The target is a bacterial DUF4326 domain-containing protein, and the binder is a 118-residue nanobody that meets it at a largely helical site.

Target sequence: MSRRILKTADDRAVAQRVQLSRRKGWRKPDGTIVIARPGYWGNPFVIGRTPREHRERDPRLWEHGGLATYADDHPLTRAEAVGAYRAWFPTAVGRTGRALAEEAGEVLRGHDLACWCPLDGPCHGDVLLEAAAT

Starting nanobody: QVQLVESGGGMVQPGGSLRLSCAASGFTISDYNMSWVRRAPGKGPEWVSTILADDGSTNYADSVKGRFTISRDNAKNTLYLQMNSLKPEDTALYYCAAFDPETGTVHWGQGTQVTVSS

Predicted structure:
């Protein structure tokens, strides 16, 4: 064997984003957690939804993420929805009443995270990976 | 260090005018989308106006259109809101905000009070 197969802790694979696919034969890798809506880890800031629609559906969410800085009839782009998530996430509280970032560190640590977002573009999965790595 | 400081608020009679200023430090305002947002007593935030970083385009809430004008002076690194034909329903704490939609970063000032009352 020309080199060691077993590595130190510093050589462990870093958790990464996985893109979900509907292609025939594609399967989610083992140990990968889906973070797409409507799941618990989904981004509640919806691409194409306006600040008005967010306010009507969840007034508490709307007051976070900087949505009030956009015009009421402005449909969010992907970058804007991810940006709102990034701004909101540090204040987010999960179902148990604990900080969502704390839950991410417990539940998501060491897992690849799967979403529909292109790997070369913005995704709320990047926020979750950062939180889970701490 | 990023800082936004609003000024120019006060008490004014209906039909009057005020000009709000927002002096920025620690960043260049023309690099960011800049907004005015207001909070009336006991209410959530209400978007008032935005000026875009890229082309300086402006947009206004329907409730203020034709009465308010957003502008910036890049040499003074300052955002303005000219408010004319003021009404009692314009009474609020007015905040300026700088935001970058690419990162979701939002910086807020502390606000300046506008009171429109007889």
């Amino acid at each position: 064997m020309s080199r060691r197969i077993l590595k130190t802790a510093d050589d462990r694979a870093v958790a990464q984003r996985v893109q979900l696919s509907r292609r025939k034969g594609w399967r989610k890798p083992d140990g990968t957690i889906v973070i797409a809506r409507p799941g618990y880890w989904g981004n509640p800031f919806v691409i194409g939804r306006t600040p008005r629609e967010h306010r009507e559906r969840d007034p508490r969410l709307w007051e976070h993420g900087g949505l009030a800085t956009y015009a009421d009839d402005h449909p969010l782009t992907r970058a804007e929805a991810v940006g709102a998530y990034r701004a909101w996430f540090p204040t987010a509280v999960g179902r148990t009443g604990r900080a969502l970032a704390e839950e991410a560190g417990e539940v998501l640590r060491g897992h690849d995270l799967a979403c529909w977002c292109p790997l070369d573009g913005p995704c709320h999965g990047d926020v979750l990976l950062e939180a889970a790595a701490t | 260090q990023v800082q936004l400081v609003e000024s120019g608020g006060g008490m004014v009679q209906p039909g009057g005018s005020l000009r709000l200023s927002c002096a920025a430090s620690g960043f260049t305002i023309s690099d960011y989308n800049m907004s005015w947002v207001r909070r009336a007593p006991g209410k959530g935030p209400e978007w008032v106006s935005t000026i875009l970083a890229d082309d300086g385009s402006t947009n206004y809430a329907d409730s203020v259109k034709g009465r308010f004008t957003i502008s910036r002076d890049n040499a003074k690194n300052t955002l303005y809101l000219q408010m004319n034909s003021l009404k009692p329903e314009d009474t609020a704490l007015y905040y300026c905000a700088a935001f970058d939609p690419e990162t979701g970063t939002v910086h807020w000032g502390q606000g300046t009070q506008v009171t429109v009352s007889s």

All structures and binding effects described here come from computational prediction, not laboratory measurement. Residues are numbered sequentially along each chain, without an antibody numbering scheme.

The starting interface centres on target Thr69. Binder Ser35 and Thr50 hydrogen-bond to its backbone, while framework residues Val37, Pro45, Trp47 and Trp108 cover parts of the target stretch from Trp62 to Ala71. In CDR3, the binder's third variable loop, Phe99 rests on target Thr69 and Tyr70, and Pro101 on target Glu80. Each variant is built on the current lead, the best design so far, and all mutations are in the binder.

## Variant 1: positions 55 and 104

With Asp55 to Ser and Gly104 to Ser, we'd expect much stronger binding than the starting design's. Gly104 only grazes target Gly83 and Ala87, whereas Ser104 hydrogen-bonds to the backbone of target Ala79 and sits against Val82. Binder Phe99 also leaves target Tyr70 for Ala79 and Glu80. Position 55 has no lasting contact before or after, so Ser104 is the likelier contributor, though the pair does not isolate it. Both mutations are carried forward.

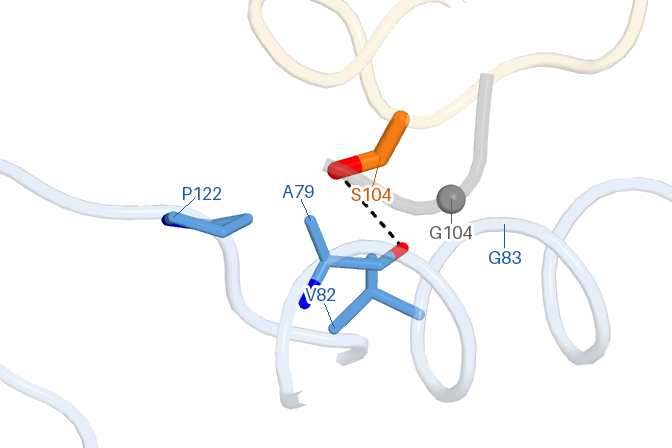
Gly104 to Ser near target Ala79, Val82 and Gly83, overlaid in the new pose, with the old residue gray, the new orange and the target blue. In every panel, a dashed line is a polar contact in that particular model; the discussion ignores those that don't recur across predictions.

## Variant 2: positions 35 and 50

Relative to the current lead, Ser35 to Leu with Thr50 to Gln makes a far poorer predicted binder. In the lead, Ser35 hydrogen-bonds to the backbone of target Thr69, a residue Thr50 now only brushes. The variant cannot be placed reliably. Leucine has no hydroxyl for that bond, and both larger side chains may crowd the site.

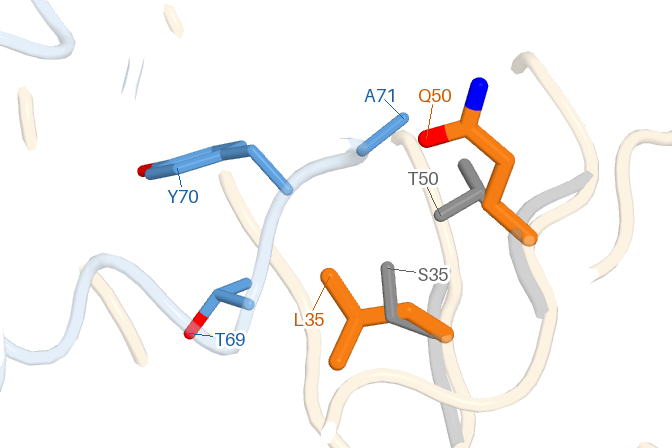
Ser35 to Leu and Thr50 to Gln, overlaid on the lead's pose beside target Thr69, Tyr70 and Ala71.

## Variant 3: positions 35 and 101

Once Ser35 to Arg and Pro101 to Leu are introduced, the modelled interaction weakens sharply. No trustworthy pose emerges. Arginine is probably too long for serine's place against target Thr69. Pro101 only skims target Ala79, but losing its rigid ring could also loosen CDR3.

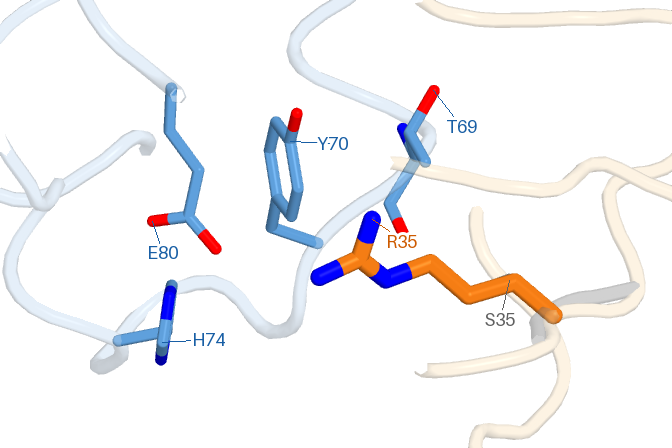
Ser35 to Arg, overlaid on the lead's pose near target Thr69, Tyr70, His74 and Glu80.

## Variant 4: positions 33 and 99

For this binder, Asn33 to Asp with Phe99 to Met is predicted to hinder binding greatly. The pose shifts. Position 33 trades a faint contact with target Glu80 for a salt bridge to Arg22, and position 99 leaves target Ala79 and Glu80 for Arg37. Binder Ser104 loses target Val82. An acid may be unwelcome near Glu80, and a new salt bridge need not mean a better interface.

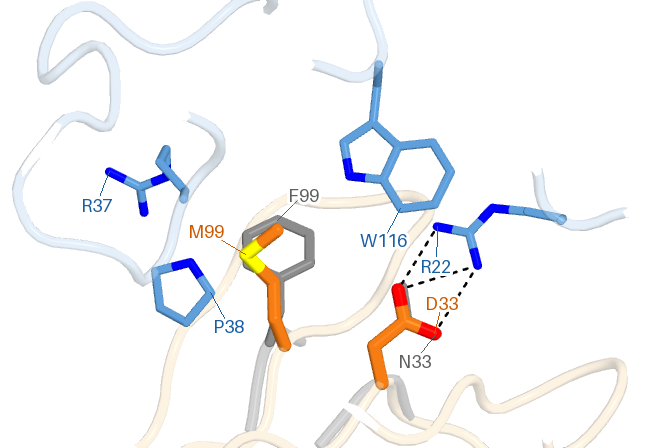
Asn33 to Asp and Phe99 to Met, overlaid in the new pose with target Arg22, Arg37, Pro38 and Trp116.

## Variant 5: positions 99 and 101

The binder is altered by Phe99 to Met and Pro101 to Ala, and its predicted grip loosens greatly. Met99 lies on target Thr69 and Tyr70 instead of Ala79 and Glu80. Ala101 loses proline's light touch on target Ala79, and binder Ser104 loses its hydrogen bond there. The flat phenyl ring, the stiff proline, or both may hold CDR3 against this helix.

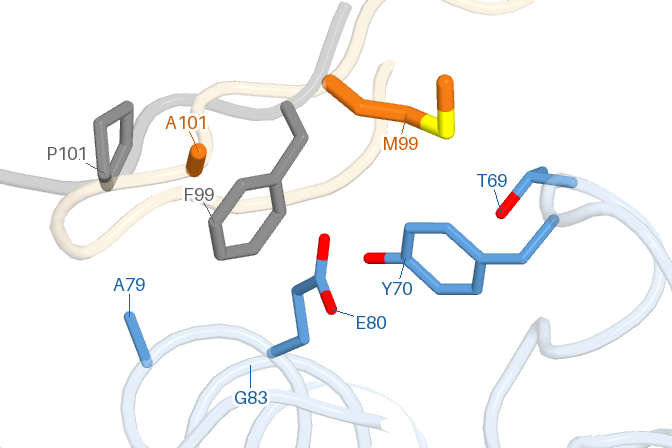
Phe99 to Met and Pro101 to Ala with target Thr69, Tyr70, Ala79 and Glu80.

## Variant 6: positions 59 and 99

For the variant carrying Asn59 to Ser and Phe99 to Met, we'd expect weaker binding than the current lead's. Position 59 gives up only a marginal contact with target Ala71. Met99 again settles on target Thr69 and Tyr70, while binder Ser104 exchanges target Ala79 and Val82 for Glu80. Methionine has now fared worse alongside three different mutations, which points to the loss of phenylalanine as a shared cause.

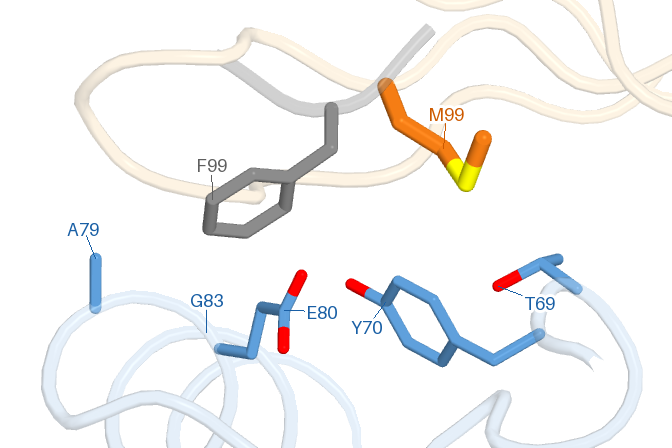
Phe99 to Met among target Thr69, Tyr70, Ala79 and Glu80.

## Variant 7: positions 59 and 99

Asn59 to Tyr with Phe99 to Asp gives a much poorer predicted binder than the current lead. Its placement is too uncertain to read contacts from. Aspartate would remove the ring lying on target Ala79 and Glu80 and could repel that glutamate. Tyrosine's bulk near target Ala71 may add to the cost.

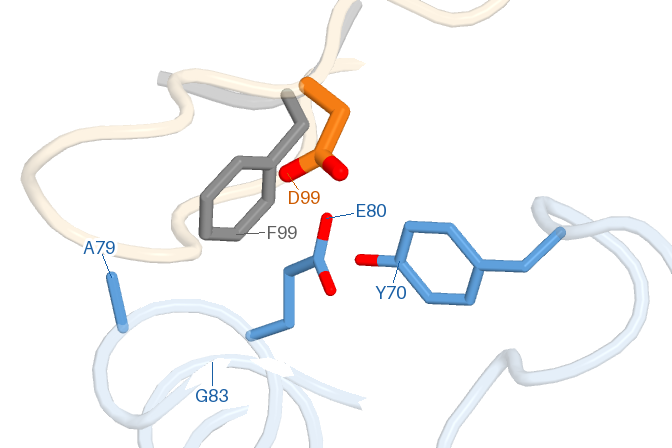
Phe99 to Asp, overlaid on the lead's pose near target Tyr70, Ala79 and Glu80.

## Variant 8: positions 99 and 101

With Phe99 to Lys and Pro101 to Met in place, the computed interaction weakens severely. Lysine might seem a natural partner for target Glu80, yet no dependable pose forms. Two flexible chains plausibly cannot reproduce the shape that two rings present to target Ala79.

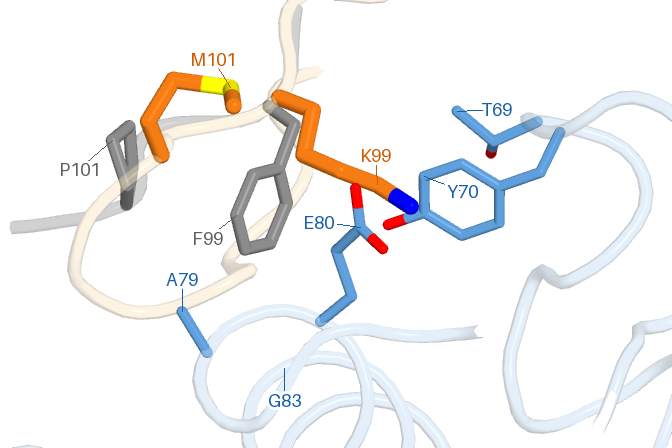
Phe99 to Lys and Pro101 to Met, overlaid on the lead's pose near target Tyr70, Ala79 and Glu80.

## Variant 9: positions 97 and 104

Ala97 to Leu with Ser104 to Val is expected to hinder binding severely. Leu97 only grazes target Ala68 and Thr69, little more than alanine does. Val104, lacking a hydroxyl, leaves target Ala79 and Val82 for Arg86 and Ala87. The binder shifts, and its Ser35 hydrogen bond slips from target Thr69 to Ala68. Either mutation could drive this displacement.

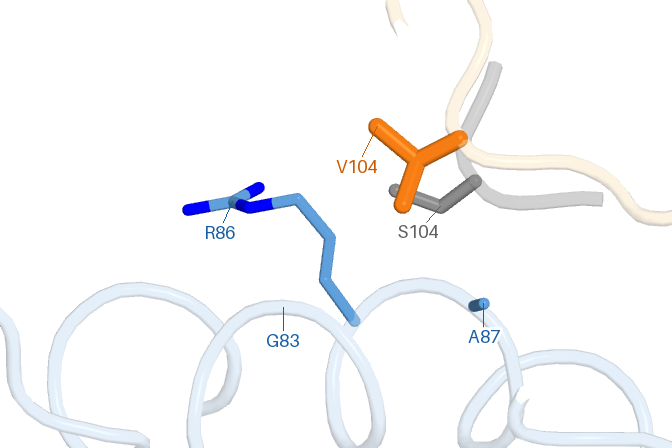
Ser104 to Val, overlaid in the new pose with target Gly83, Arg86 and Ala87.

## Variant 10: positions 99 and 104

The binder takes Phe99 to Leu and Ser104 to Gly, and its modelled grip loosens. Leu99 moves from target Ala79 and Glu80 to Thr69 and Tyr70, and Gly104 replaces serine's contacts with a slight touch on target Gly83. As the pose shifts, framework contacts with target Glu63 and Ala68 disappear. Hydrophobicity alone may not suffice at position 99, although losing the serine could also explain the result.

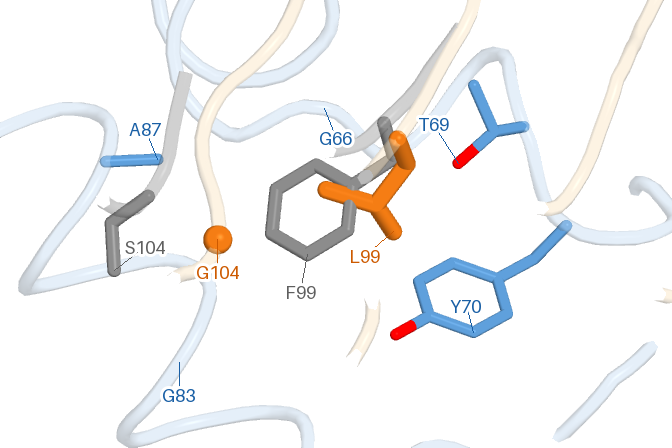
Phe99 to Leu and Ser104 to Gly, overlaid in the new pose with target Thr69, Tyr70 and Gly83.

## Variant 11: positions 33 and 104

For Asn33 to Asp with Ser104 to Arg, we'd expect far weaker binding than the current lead's. There is no convincing pose to inspect. Arginine may not fit where serine meets target Ala79 and Val82, and Asp33 would again bring negative charge toward target Glu80.

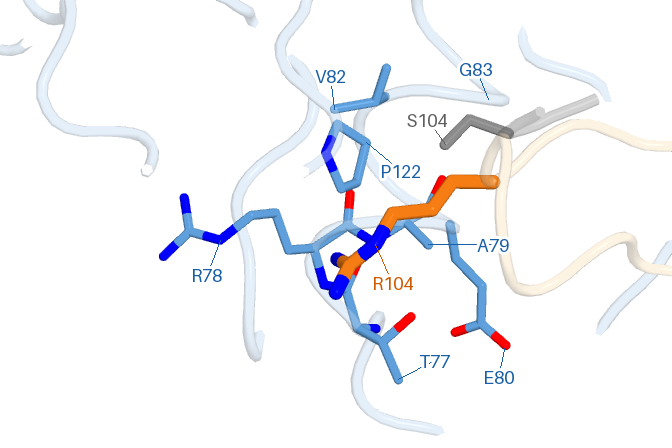
Ser104 to Arg, overlaid on the lead's pose near target Arg78, Ala79, Val82 and Pro122.

## Variant 12: positions 97 and 99

Relative to the current lead, Ala97 to Thr with Phe99 to Gln makes a much poorer binder in prediction. The binding geometry is unresolved. Polar glutamine probably replaces the ring's packing on target Ala79 and Glu80 poorly, and branched threonine may crowd the space beside target Thr69.

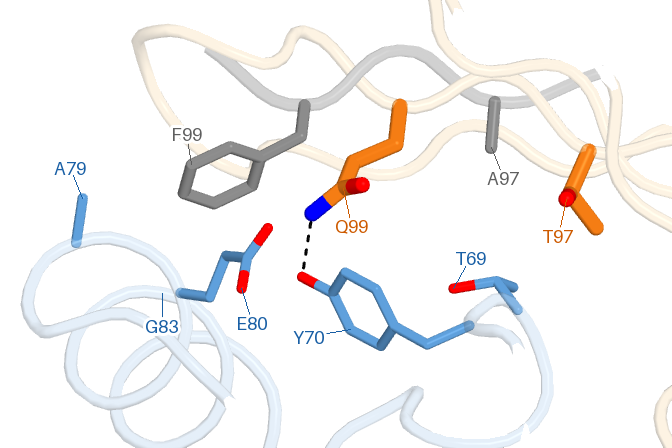
Ala97 to Thr and Phe99 to Gln with target Thr69, Tyr70, Ala79 and Glu80.

## Variant 13: positions 105 and 106

Once Thr105 to Arg and Val106 to Phe are introduced, the predicted interaction strengthens. Val106 scarcely reaches target Thr69 and Tyr70, but Phe106 lies against both, plus Gly66, Gly83 and Ala87. Glycine and alanine leave room on a surface, which a broad ring can fill. Arg105 turns a glancing contact with target Arg86 into packing, despite their like charges. Binder Pro45 gains a backbone hydrogen bond to target Trp62, and binder Phe99 reaches target Gly83.

Phe106 looks the likelier contributor, but the two mutations are not tested separately. Both are carried forward into the new lead.

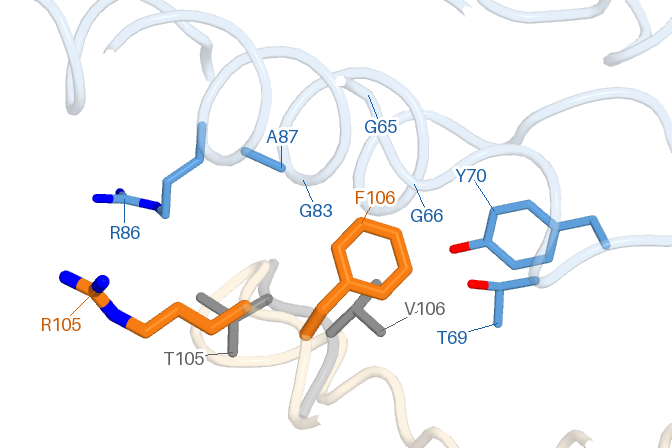
Thr105 to Arg and Val106 to Phe with target Gly66, Thr69, Tyr70, Gly83, Arg86 and Ala87.

## Variant 14: positions 104 and 105

For this binder, Ser104 to Gly with Arg105 to Leu is predicted to hinder binding. In the current lead, Ser104 rests on target Val82, though its Ala79 hydrogen bond is no longer evident. Glycine only skims target Gly83 and Arg86, and Leu105 loses arginine's contact with Arg86. The lost packing, or a floppier loop, apparently outweighs any relief from charge repulsion.

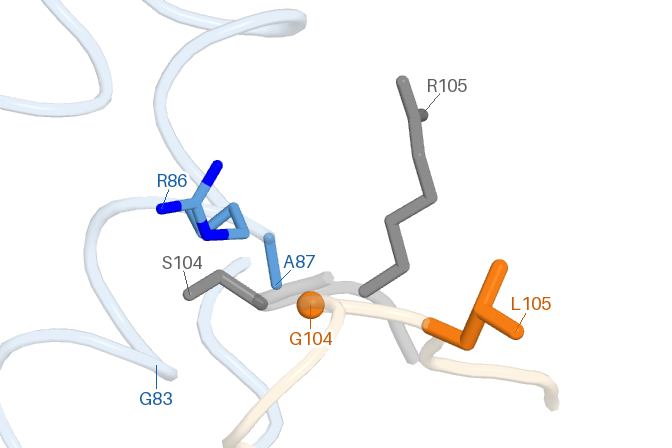
Ser104 to Gly and Arg105 to Leu, overlaid in the new pose with target Gly83, Arg86 and Ala87.

## Variant 15: positions 101 and 103

The binder is altered by Pro101 to Ile and Thr103 to Tyr, and its computed grip stays about as it was. Before and after, these positions merely brush target Ala79 and Arg86, respectively. Binder Ser104 gains a backbone hydrogen bond to target Arg86, perhaps offsetting the framework's lost bond to Trp62 and reduced packing on Ala68. Proline thus appears dispensable here. Neither mutation is kept.

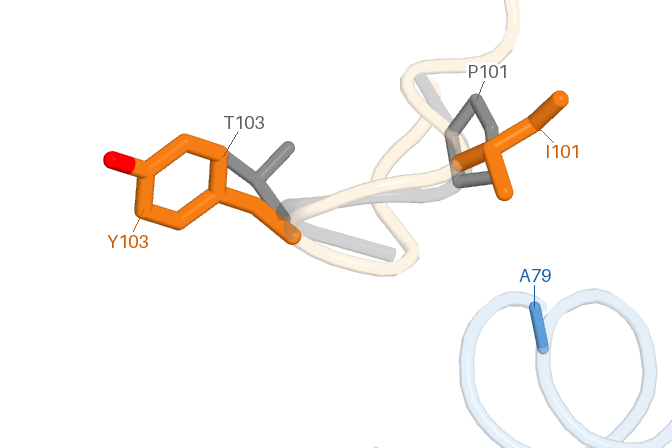
Pro101 to Ile and Thr103 to Tyr with target Ala79.

## Variant 16: positions 104 and 106

With Ser104 to Tyr and Phe106 to Tyr, we'd expect binding on par with the current lead's. Tyr104 keeps target Val82 and adds Ala79 and Pro122, so this position can accept a large residue. Tyr106 retains phenylalanine's contacts and hydrogen-bonds to target Tyr70. The contacts do not explain why these additions bring no net gain. The lead is unchanged.

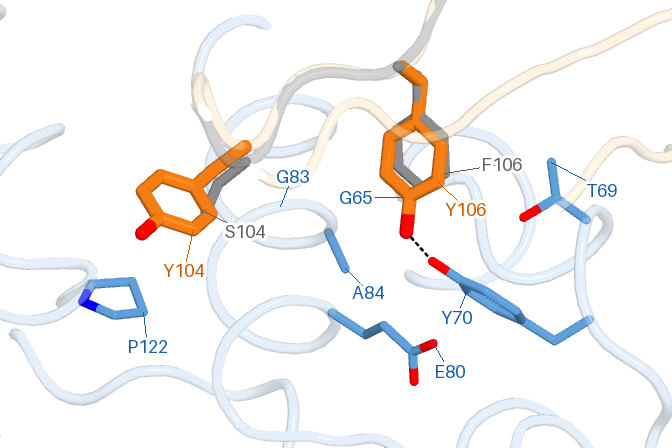
Ser104 to Tyr and Phe106 to Tyr with target Thr69, Tyr70, Gly83 and Pro122.

## What the predictions favor

The best design overall is variant 13, carrying Asp55 to Ser, Gly104 to Ser, Thr105 to Arg and Val106 to Phe. It is predicted to bind far better than the start, with moderate confidence in the modelled interface.

Final sequence: QVQLVESGGGMVQPGGSLRLSCAASGFTISDYNMSWVRRAPGKGPEWVSTILADSGSTNYADSVKGRFTISRDNAKNTLYLQMNSLKPEDTALYYCAAFDPETSRFHWGQGTQVTVSS

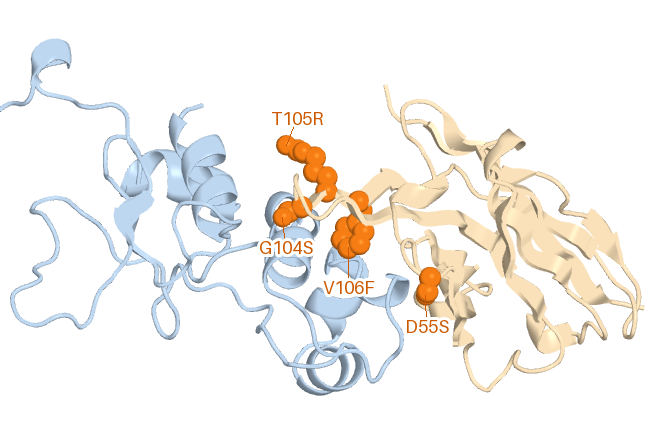
The final complex, with the target pale blue, the binder pale orange and side chains that differ from the start as orange spheres.

Along the target stretch from Trp62 to Ala71, the predictions favor hydrophobic packing by binder Val37, Pro45 and Trp47, and a small hydrogen-bonding residue, Ser35, at the backbone of target Thr69. Binder Arg39 adds a salt bridge to target Glu63. The framework residues are never varied, so their importance is inferred from contacts alone.

Along the target helix from Ala79 to Ala87, they favor phenylalanine at binder position 99 and an aromatic ring at 106 that reaches across to target Thr69 and Tyr70. Binder position 104 does best with a side chain that reaches target Val82, either serine or, alongside Tyr106, tyrosine. Arginine is accommodated at 105, and 101 and 103 allow some variation.

The changes to avoid, each seen only in paired mutations, are bulky residues at 35, larger ones at 97, aspartate at 33, non-aromatic residues at 99, and glycine, valine or arginine at 104.